# Shaping a minibinder for a Flavobacteriaceae VTC domain protein

The target is a VTC domain-containing protein from Flavobacteriaceae, or possibly one domain of it. Its binding site consists mostly of strands and loops, where many arginines and lysines lie among aromatic and aliphatic side chains.

Target sequence: MATSMEKVVSNTAKSSILSEDNLRYERKYICSSAYLEDLVQNLFSNSYGFKEIFEKRRVNNVYFDDYNYNFYKQNVSGIGNREKFRLRWYGDNFSVVDKSAIEIKKKFGEVGDKITHRLDDLVLDIKSVNIYNLVEIITEKIEDNLVLKNRLQQLQPTLFNSYERRYFLSDCKKFRITLDFHQRFYDPYYTNYVASERRIEDDIVVLELKYNLNDDGEARGISQEFEYRVSRNSKYVQGIDLIKGLSF

Starting minibinder, 67 residues: MKEFDWDKVSEEVELYASLFIAYLEERGIKFDRLFYDEERGLLATDNGWRLLMNDDSVLDLLFGDDF

This is the structural model for those sequences.
Amino acid sequence: MATSMEKVVSNTAKSSILSEDNLRYERKYICSSAYLEDLVQNLFSNSYGFKEIFEKRRVNNVYFDDYNYNFYKQNVSGIGNREKFRLRWYGDNFSVVDKSAIEIKKKFGEVGDKITHRLDDLVLDIKSVNIYNLVEIITEKIEDNLVLKNRLQQLQPTLFNSYERRYFLSDCKKFRITLDFHQRFYDPYYTNYVASERRIEDDIVVLELKYNLNDDGEARGISQEFEYRVSRNSKYVQGIDLIKGLSF
Amino acid sequence: MKEFDWDKVSEEVELYASLFIAYLEERGIKFDRLFYDEERGLLATDNGWRLLMNDDSVLDLLFGDDF
């Protein structure tokens, strides 16, 4: 056995690091939820033979930004350098955070990077948390990553969102699709954001197609079977726009 | 941990090994040998990359980067 086994990320600090040679490519498309069943049928019936390989899950996030909303501003253009910083957890009960992970997503032009830090020891009920204490609660669970802790301490919660996700893999295994639907967005600064049910629901299905860039020619054949395209809009930008309605 | 044998593993394990290899190729990560620990449900490369075969790890492998 190779002694290089000790290079594997620990249980509490798992990261997915993208190198400068990263060939992992993504395309995003939007349609109305009225077409969701037709879209799924098209996935099963097209020549790429997509199959649903994992059970549907509800994905829950809180996003963080600085007090000037610089991450939001970066992502509005969708072209330059941009970051997204979130805590993600799963479950139909949105308010119960368990087995969560901090995710930092960076883009530099077309090159992306993603850092993941799991917080297996964090268990909380968001309904009972003062939102102004949330960053401190989370950072107290970051034991072995001072850089991450210091970064998060400079940020504030700006958006909660929640959506259902379904997972599809092509028969050739080259093409990975997620469908995101039943989207909900929450303003963290309502007096009791969960009890008030002050959420904004969005009737949009988002399809993400992931593949190796060397397979981009084949990927175009897949994308031609969809009725809508999304160029660079993000769930974070969409969510902030929806909960604010008006800029400050 | 034994060297991975494509002829002796279940279809599920074969699928996850194929996906692990594709992920490493997409990241530009080269390796020579693949190993499998059936008791732990662990795939590993000779250069120290590993995949624990549970739902969270596999989904992160396949779908973990949203853009």

All structures and binding effects here come from computational prediction, not laboratory measurement. Each mutant carries one binder substitution and is compared with the template, the best design so far.

## 1. What does valine in place of Leu62 do?

Result: Predicted binding is essentially unchanged, so leucine stays. In helix 2, valine still rests against target Arg176 but loses the backbone hydrogen bonds to it and target Arg24. New contacts elsewhere, including a hydrogen bond from binder Gly64 to target Lys210, may compensate.

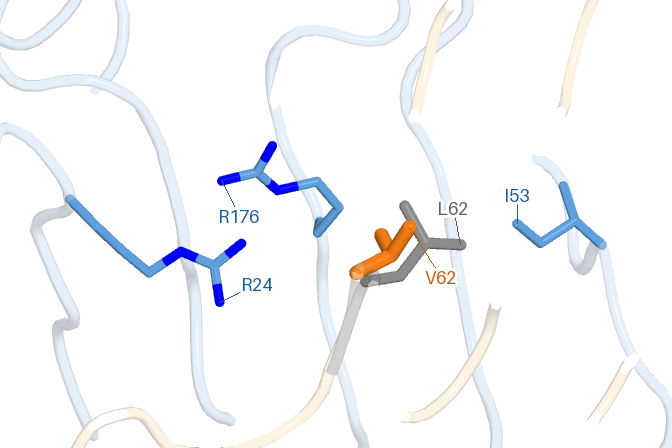
Valine (orange) in place of Leu62 (gray), with target Arg24, Ile53 and Arg176 in blue. In every panel, a dashed line is a polar contact in that particular model; the text counts only contacts that most of the models share.

## 2. How does tryptophan in place of Gly64 fare?

Result: The mutant is predicted to diminish binding. This loop glycine only grazes target Arg24 and Lys114. With tryptophan, no reliable binding arrangement emerges, perhaps because the ring is too bulky.

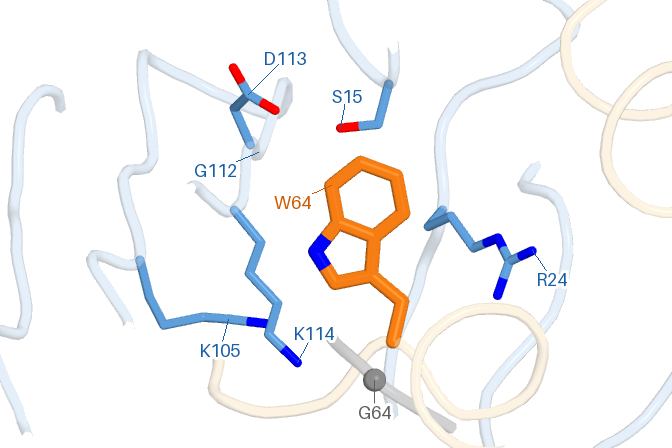
Tryptophan in place of Gly64, with target Arg24, Lys105 and Lys114.

## 3. What about valine in place of Asp55?

Result: Diminished binding is predicted. The loop aspartate lies against target Phe54. Although valine might seem to suit an aromatic neighbor, the mutant cannot be placed with confidence.

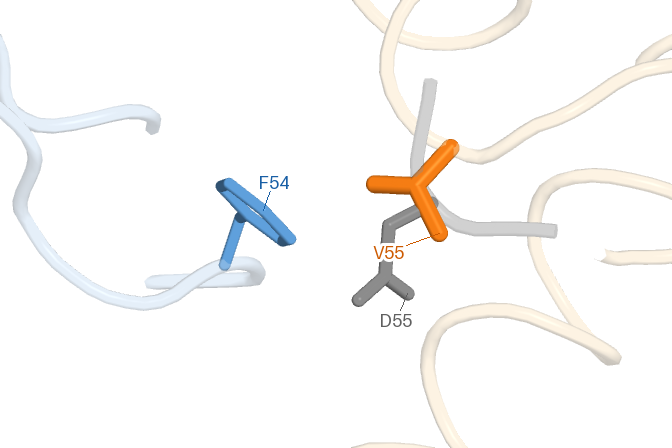
Valine in place of Asp55, with target Phe54.

## 4. What happens with proline in place of Asp56?

Result: Proline is predicted to boost binding greatly, and this mutant becomes the template. The loop residue trades its salt bridge with target Arg57 for a backbone hydrogen bond and settles against target Tyr90 and Lys99.

The binder shifts: its Asp55 leaves target Phe54 to pair with target Arg118, its Asp60 pairs with target Arg57, and its Leu62 releases target Arg176. Proline restricts the backbone, which may favor this arrangement just before helix 2.

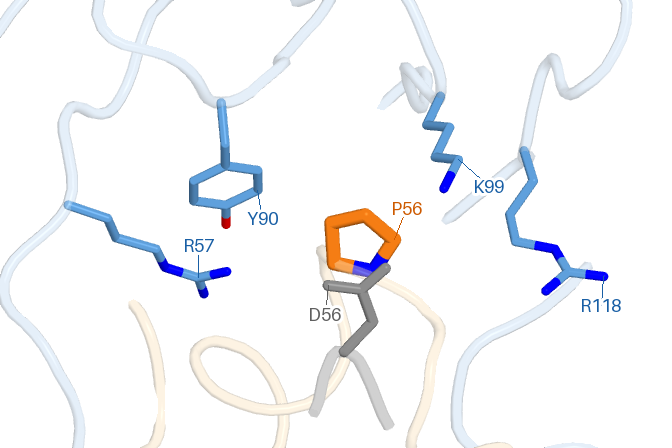
Proline in place of Asp56, with target Arg57, Tyr90, Lys99 and Arg118.

## 5. What does leucine in place of Asp66 change?

Result: Binding is predicted to diminish. The loop aspartate forms a salt bridge with target Lys105, whereas leucine merely brushes target Arg24 and Lys114. The lost charge pair is the likely cost.

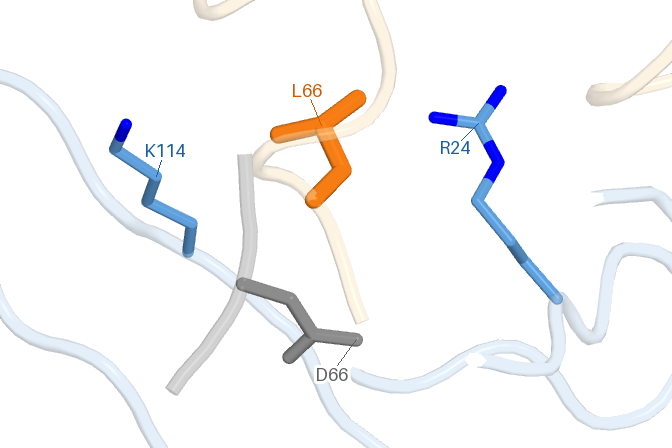
Leucine in place of Asp66, with target Arg24 and Lys114 and the old binder overlaid on the new pose.

## 6. How does tyrosine in place of Phe63 fare?

Result: The substitution is predicted to boost binding and joins the template. Both rings nestle from helix 2 against target Tyr167, Phe168, Arg176, Ile177 and Thr178. Tyrosine touches target Phe54 instead of Ile53, and a hydrogen bond to the backbone of target Phe168 replaces one to Arg176. Its hydroxyl probably adds a polar anchor while preserving the aromatic fit.

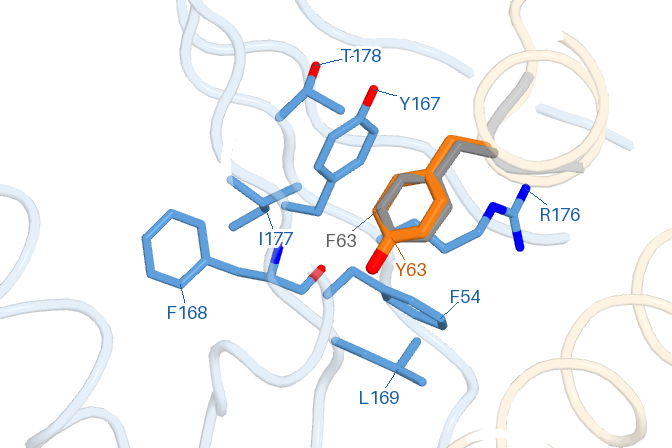
Tyrosine in place of Phe63, with target Phe54, Tyr167, Phe168 and Arg176.

## 7. What about aspartate in place of Gly64?

Result: Predicted binding holds level, and glycine stays. Aspartate retains the backbone hydrogen bond to target Lys210 and adds a salt bridge with target Arg24. The cost of stripping water from those charges may cancel the gain.

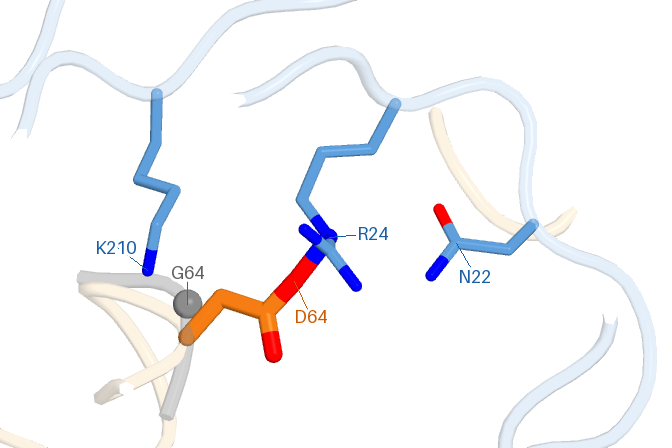
Aspartate in place of Gly64, with target Asn22, Arg24 and Lys210.

## 8. What does arginine in place of Tyr16 do?

Result: Arginine is predicted to diminish binding sharply. Either residue in helix 1 contacts target Phe54, but neighboring binder Leu15 loses its hold on that ring. An aromatic side chain probably suits this hydrophobic patch better than a charged one.

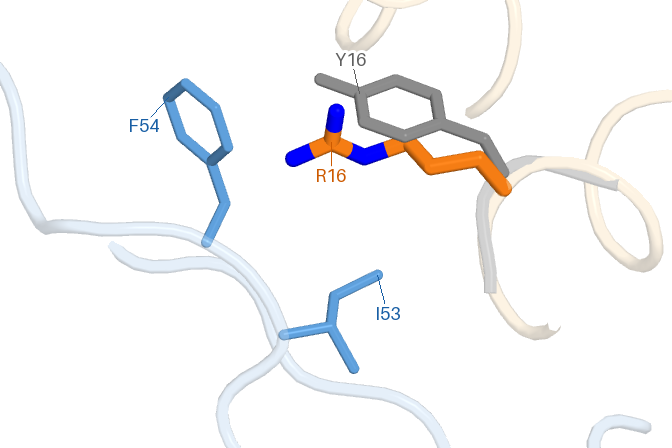
Arginine in place of Tyr16, with target Ile53 and Phe54.

## 9. What happens with arginine in place of Asp65?

Result: The prediction is greatly diminished binding. The loop aspartate forms salt bridges with target Arg86, Arg88 and Lys114, while arginine hardly reaches the target. That positive cluster presumably repels the reversed charge.

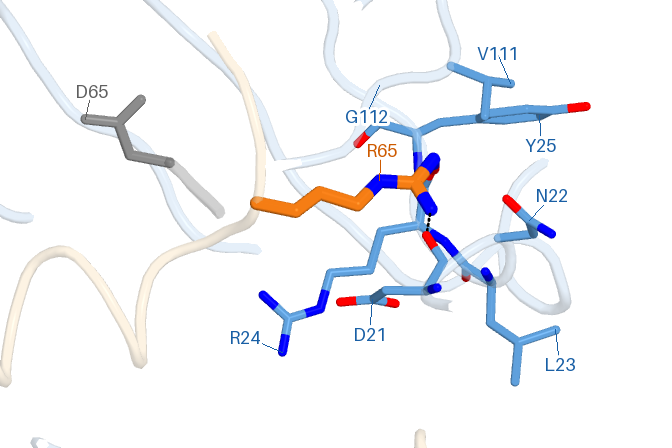
Arginine in place of Asp65, with target Asp21, Arg24 and Gly112.

## 10. How does tryptophan in place of Asp60 fare?

Result: Binding is predicted to diminish steeply. From helix 2, aspartate pairs with target Arg57, Arg88 and Arg165 and hydrogen-bonds to target Tyr90 and Tyr167. The mutant has no dependable placement, suggesting that a large neutral ring cannot serve this polar network.

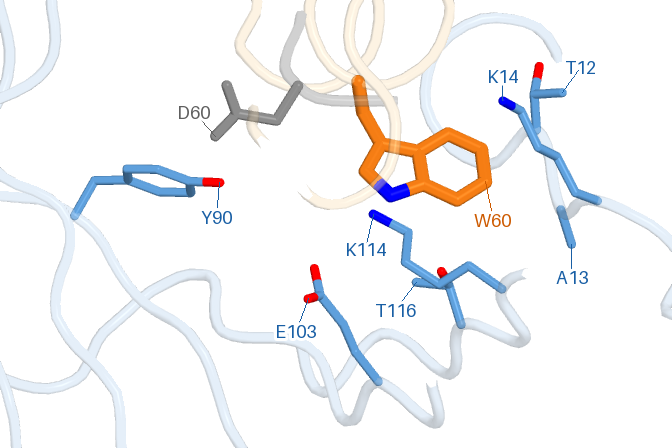
Tryptophan in place of Asp60, with target Tyr90, Glu103 and Lys114.

## 11. What does tyrosine in place of Leu51 change?

Result: This mutant is predicted to diminish binding. In strand 3, leucine skims target Val9 and tyrosine skims target Val8. The cost may be indirect, since binder Asp55, Pro56 and Asp60 each lose a contact with a target arginine.

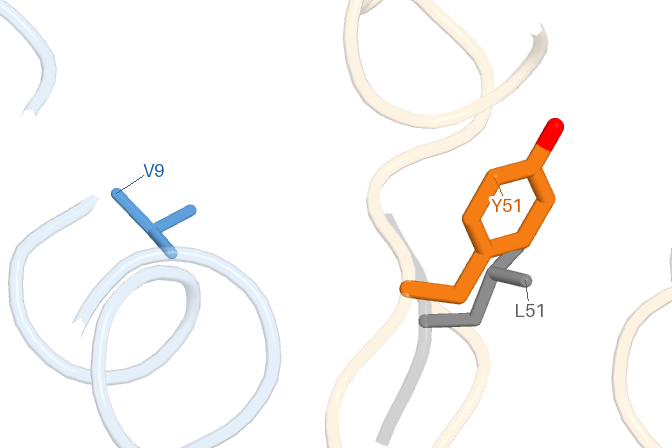
Tyrosine in place of Leu51, with target Val9.

## 12. What about isoleucine in place of Asp55?

Result: Isoleucine is predicted to diminish binding severely. In this template, aspartate forms a salt bridge with target Arg118. A hydrocarbon side chain cannot do that, and the mutant's position on the target is uncertain.

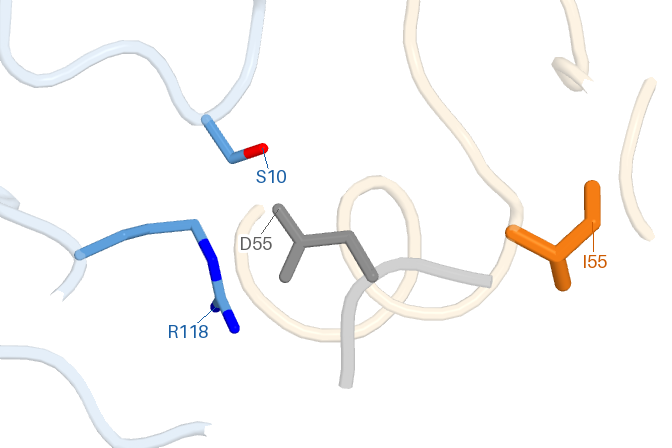
Isoleucine in place of Asp55, overlaid on the template's pose, with target Ser10 and Arg118.

## 13. What does asparagine in place of Phe20 do?

Result: Predicted binding diminishes greatly. This phenylalanine in helix 1 scarcely meets target Val9, and asparagine makes no consistent contact. Yet the binder shifts, and its Leu15 and Leu19 leave target Phe54. The ring may support the binder's own fold.

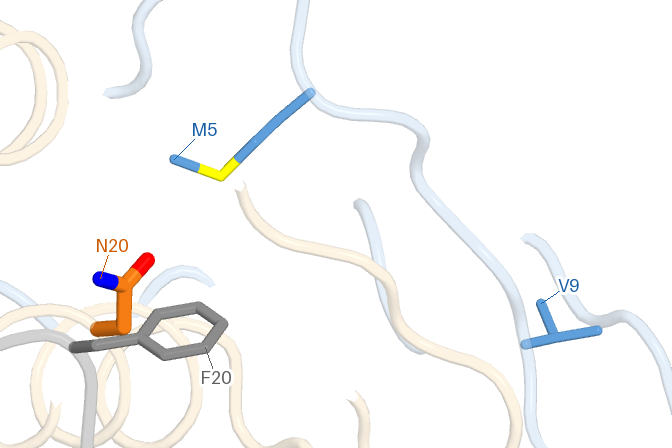
Asparagine in place of Phe20, with target Met5 and Val9.

## 14. How does arginine in place of Phe20 fare?

Result: Strongly diminished binding is predicted again. The light touch on target Val9 gives way to an uncertain complex. Arginine is large, so size alone seems unable to replace a hydrophobic ring.

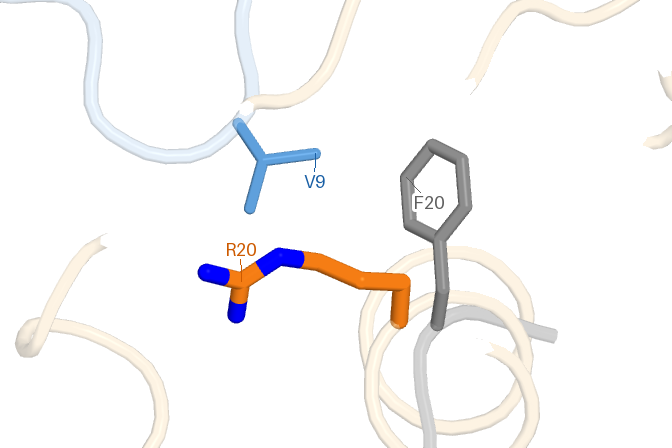
Arginine in place of Phe20, overlaid on the template's pose, with target Val9.

## 15. What happens with glycine in place of Asp55?

Result: Glycine is predicted to diminish binding greatly. It removes the charge that pairs with target Arg118, and no trustworthy arrangement emerges. Because valine fared poorly before that pair existed, aspartate may also help shape the loop.

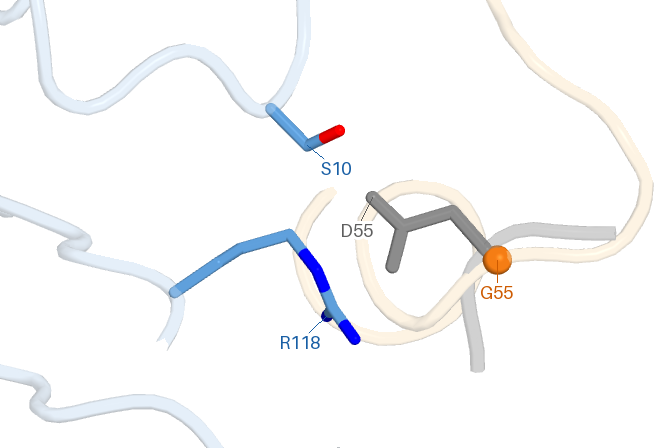
Glycine in place of Asp55, overlaid on the template's pose, with target Ser10 and Arg118.

## 16. What about aspartate in place of Phe20?

Result: Binding is predicted to diminish sharply. The mutant cannot be positioned reliably, which losing a faint contact with target Val9 hardly explains. All three polar replacements point to a structural role for phenylalanine.

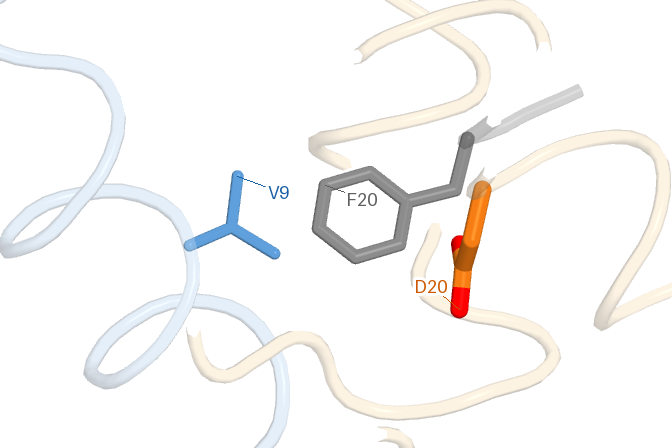
Aspartate in place of Phe20, with target Val9.

## 17. What does tryptophan in place of Asp65 change?

Result: The substitution is predicted to diminish binding heavily. Tryptophan lies against target Glu103, Lys105 and Lys114, and its backbone hydrogen-bonds to target Lys105 and Lys210. These contacts apparently cannot repay the lost salt bridges with target Arg86, Arg88 and Lys114.

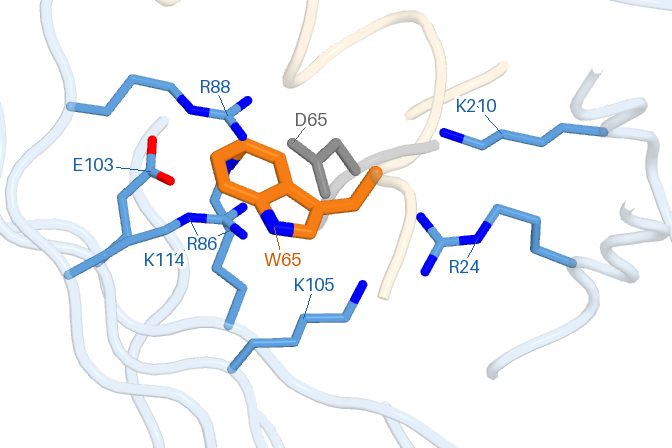
Tryptophan in place of Asp65, with target Arg86, Arg88, Glu103, Lys105 and Lys114.

## 18. How does isoleucine in place of Leu61 fare?

Result: Isoleucine is predicted to boost binding and is kept. This helix 2 position switches from target Val9 to Val8. Meanwhile, binder Asn47 and Gly48 gain backbone hydrogen bonds to target Asn11 and Thr12, respectively, and binder Trp49 meets target Ile17. The altered branching may help the target's N-terminal segment settle along binder strand 3.

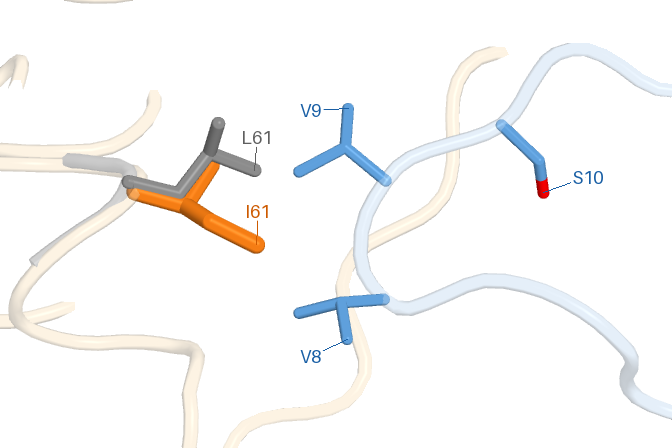
Isoleucine in place of Leu61, with target Val8, Val9 and Ser10.

## What this target wants from a binder

The best design combines proline in place of Asp56, isoleucine in place of Leu61 and tyrosine in place of Phe63. It is predicted to bind far better than the start, with a confidently modelled interface.

Final sequence: MKEFDWDKVSEEVELYASLFIAYLEERGIKFDRLFYDEERGLLATDNGWRLLMNDPSVLDILYGDDF

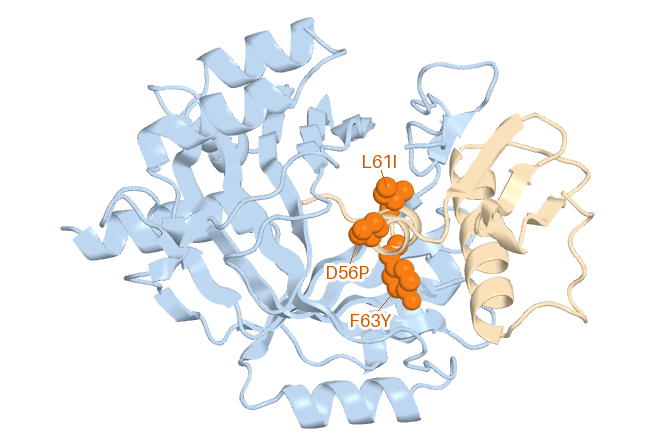
The final complex, with the target pale blue, the binder pale orange and the substituted side chains as orange spheres.

The predictions favor acidic binder residues facing the target's positive charges: Asp55 toward Arg118, Asp60 toward Arg57, Arg88 and Arg165, Asp65 toward Arg86 and Arg88, and Asp66 toward Lys105. They also favor aromatic packing, with binder Tyr16 on target Phe54 and binder Tyr63 reaching the backbone of target Phe168. Within the binder, rigid Pro56, branched Ile61 and hydrophobic Phe20 appear to help position the interface.

The substitutions to avoid, by the same predictions, are those that neutralize or reverse these binder aspartates, make position 20 polar, put arginine at 16, or add bulky rings at 51 or 64. An extra salt bridge, as at binder position 64, need not improve predicted binding.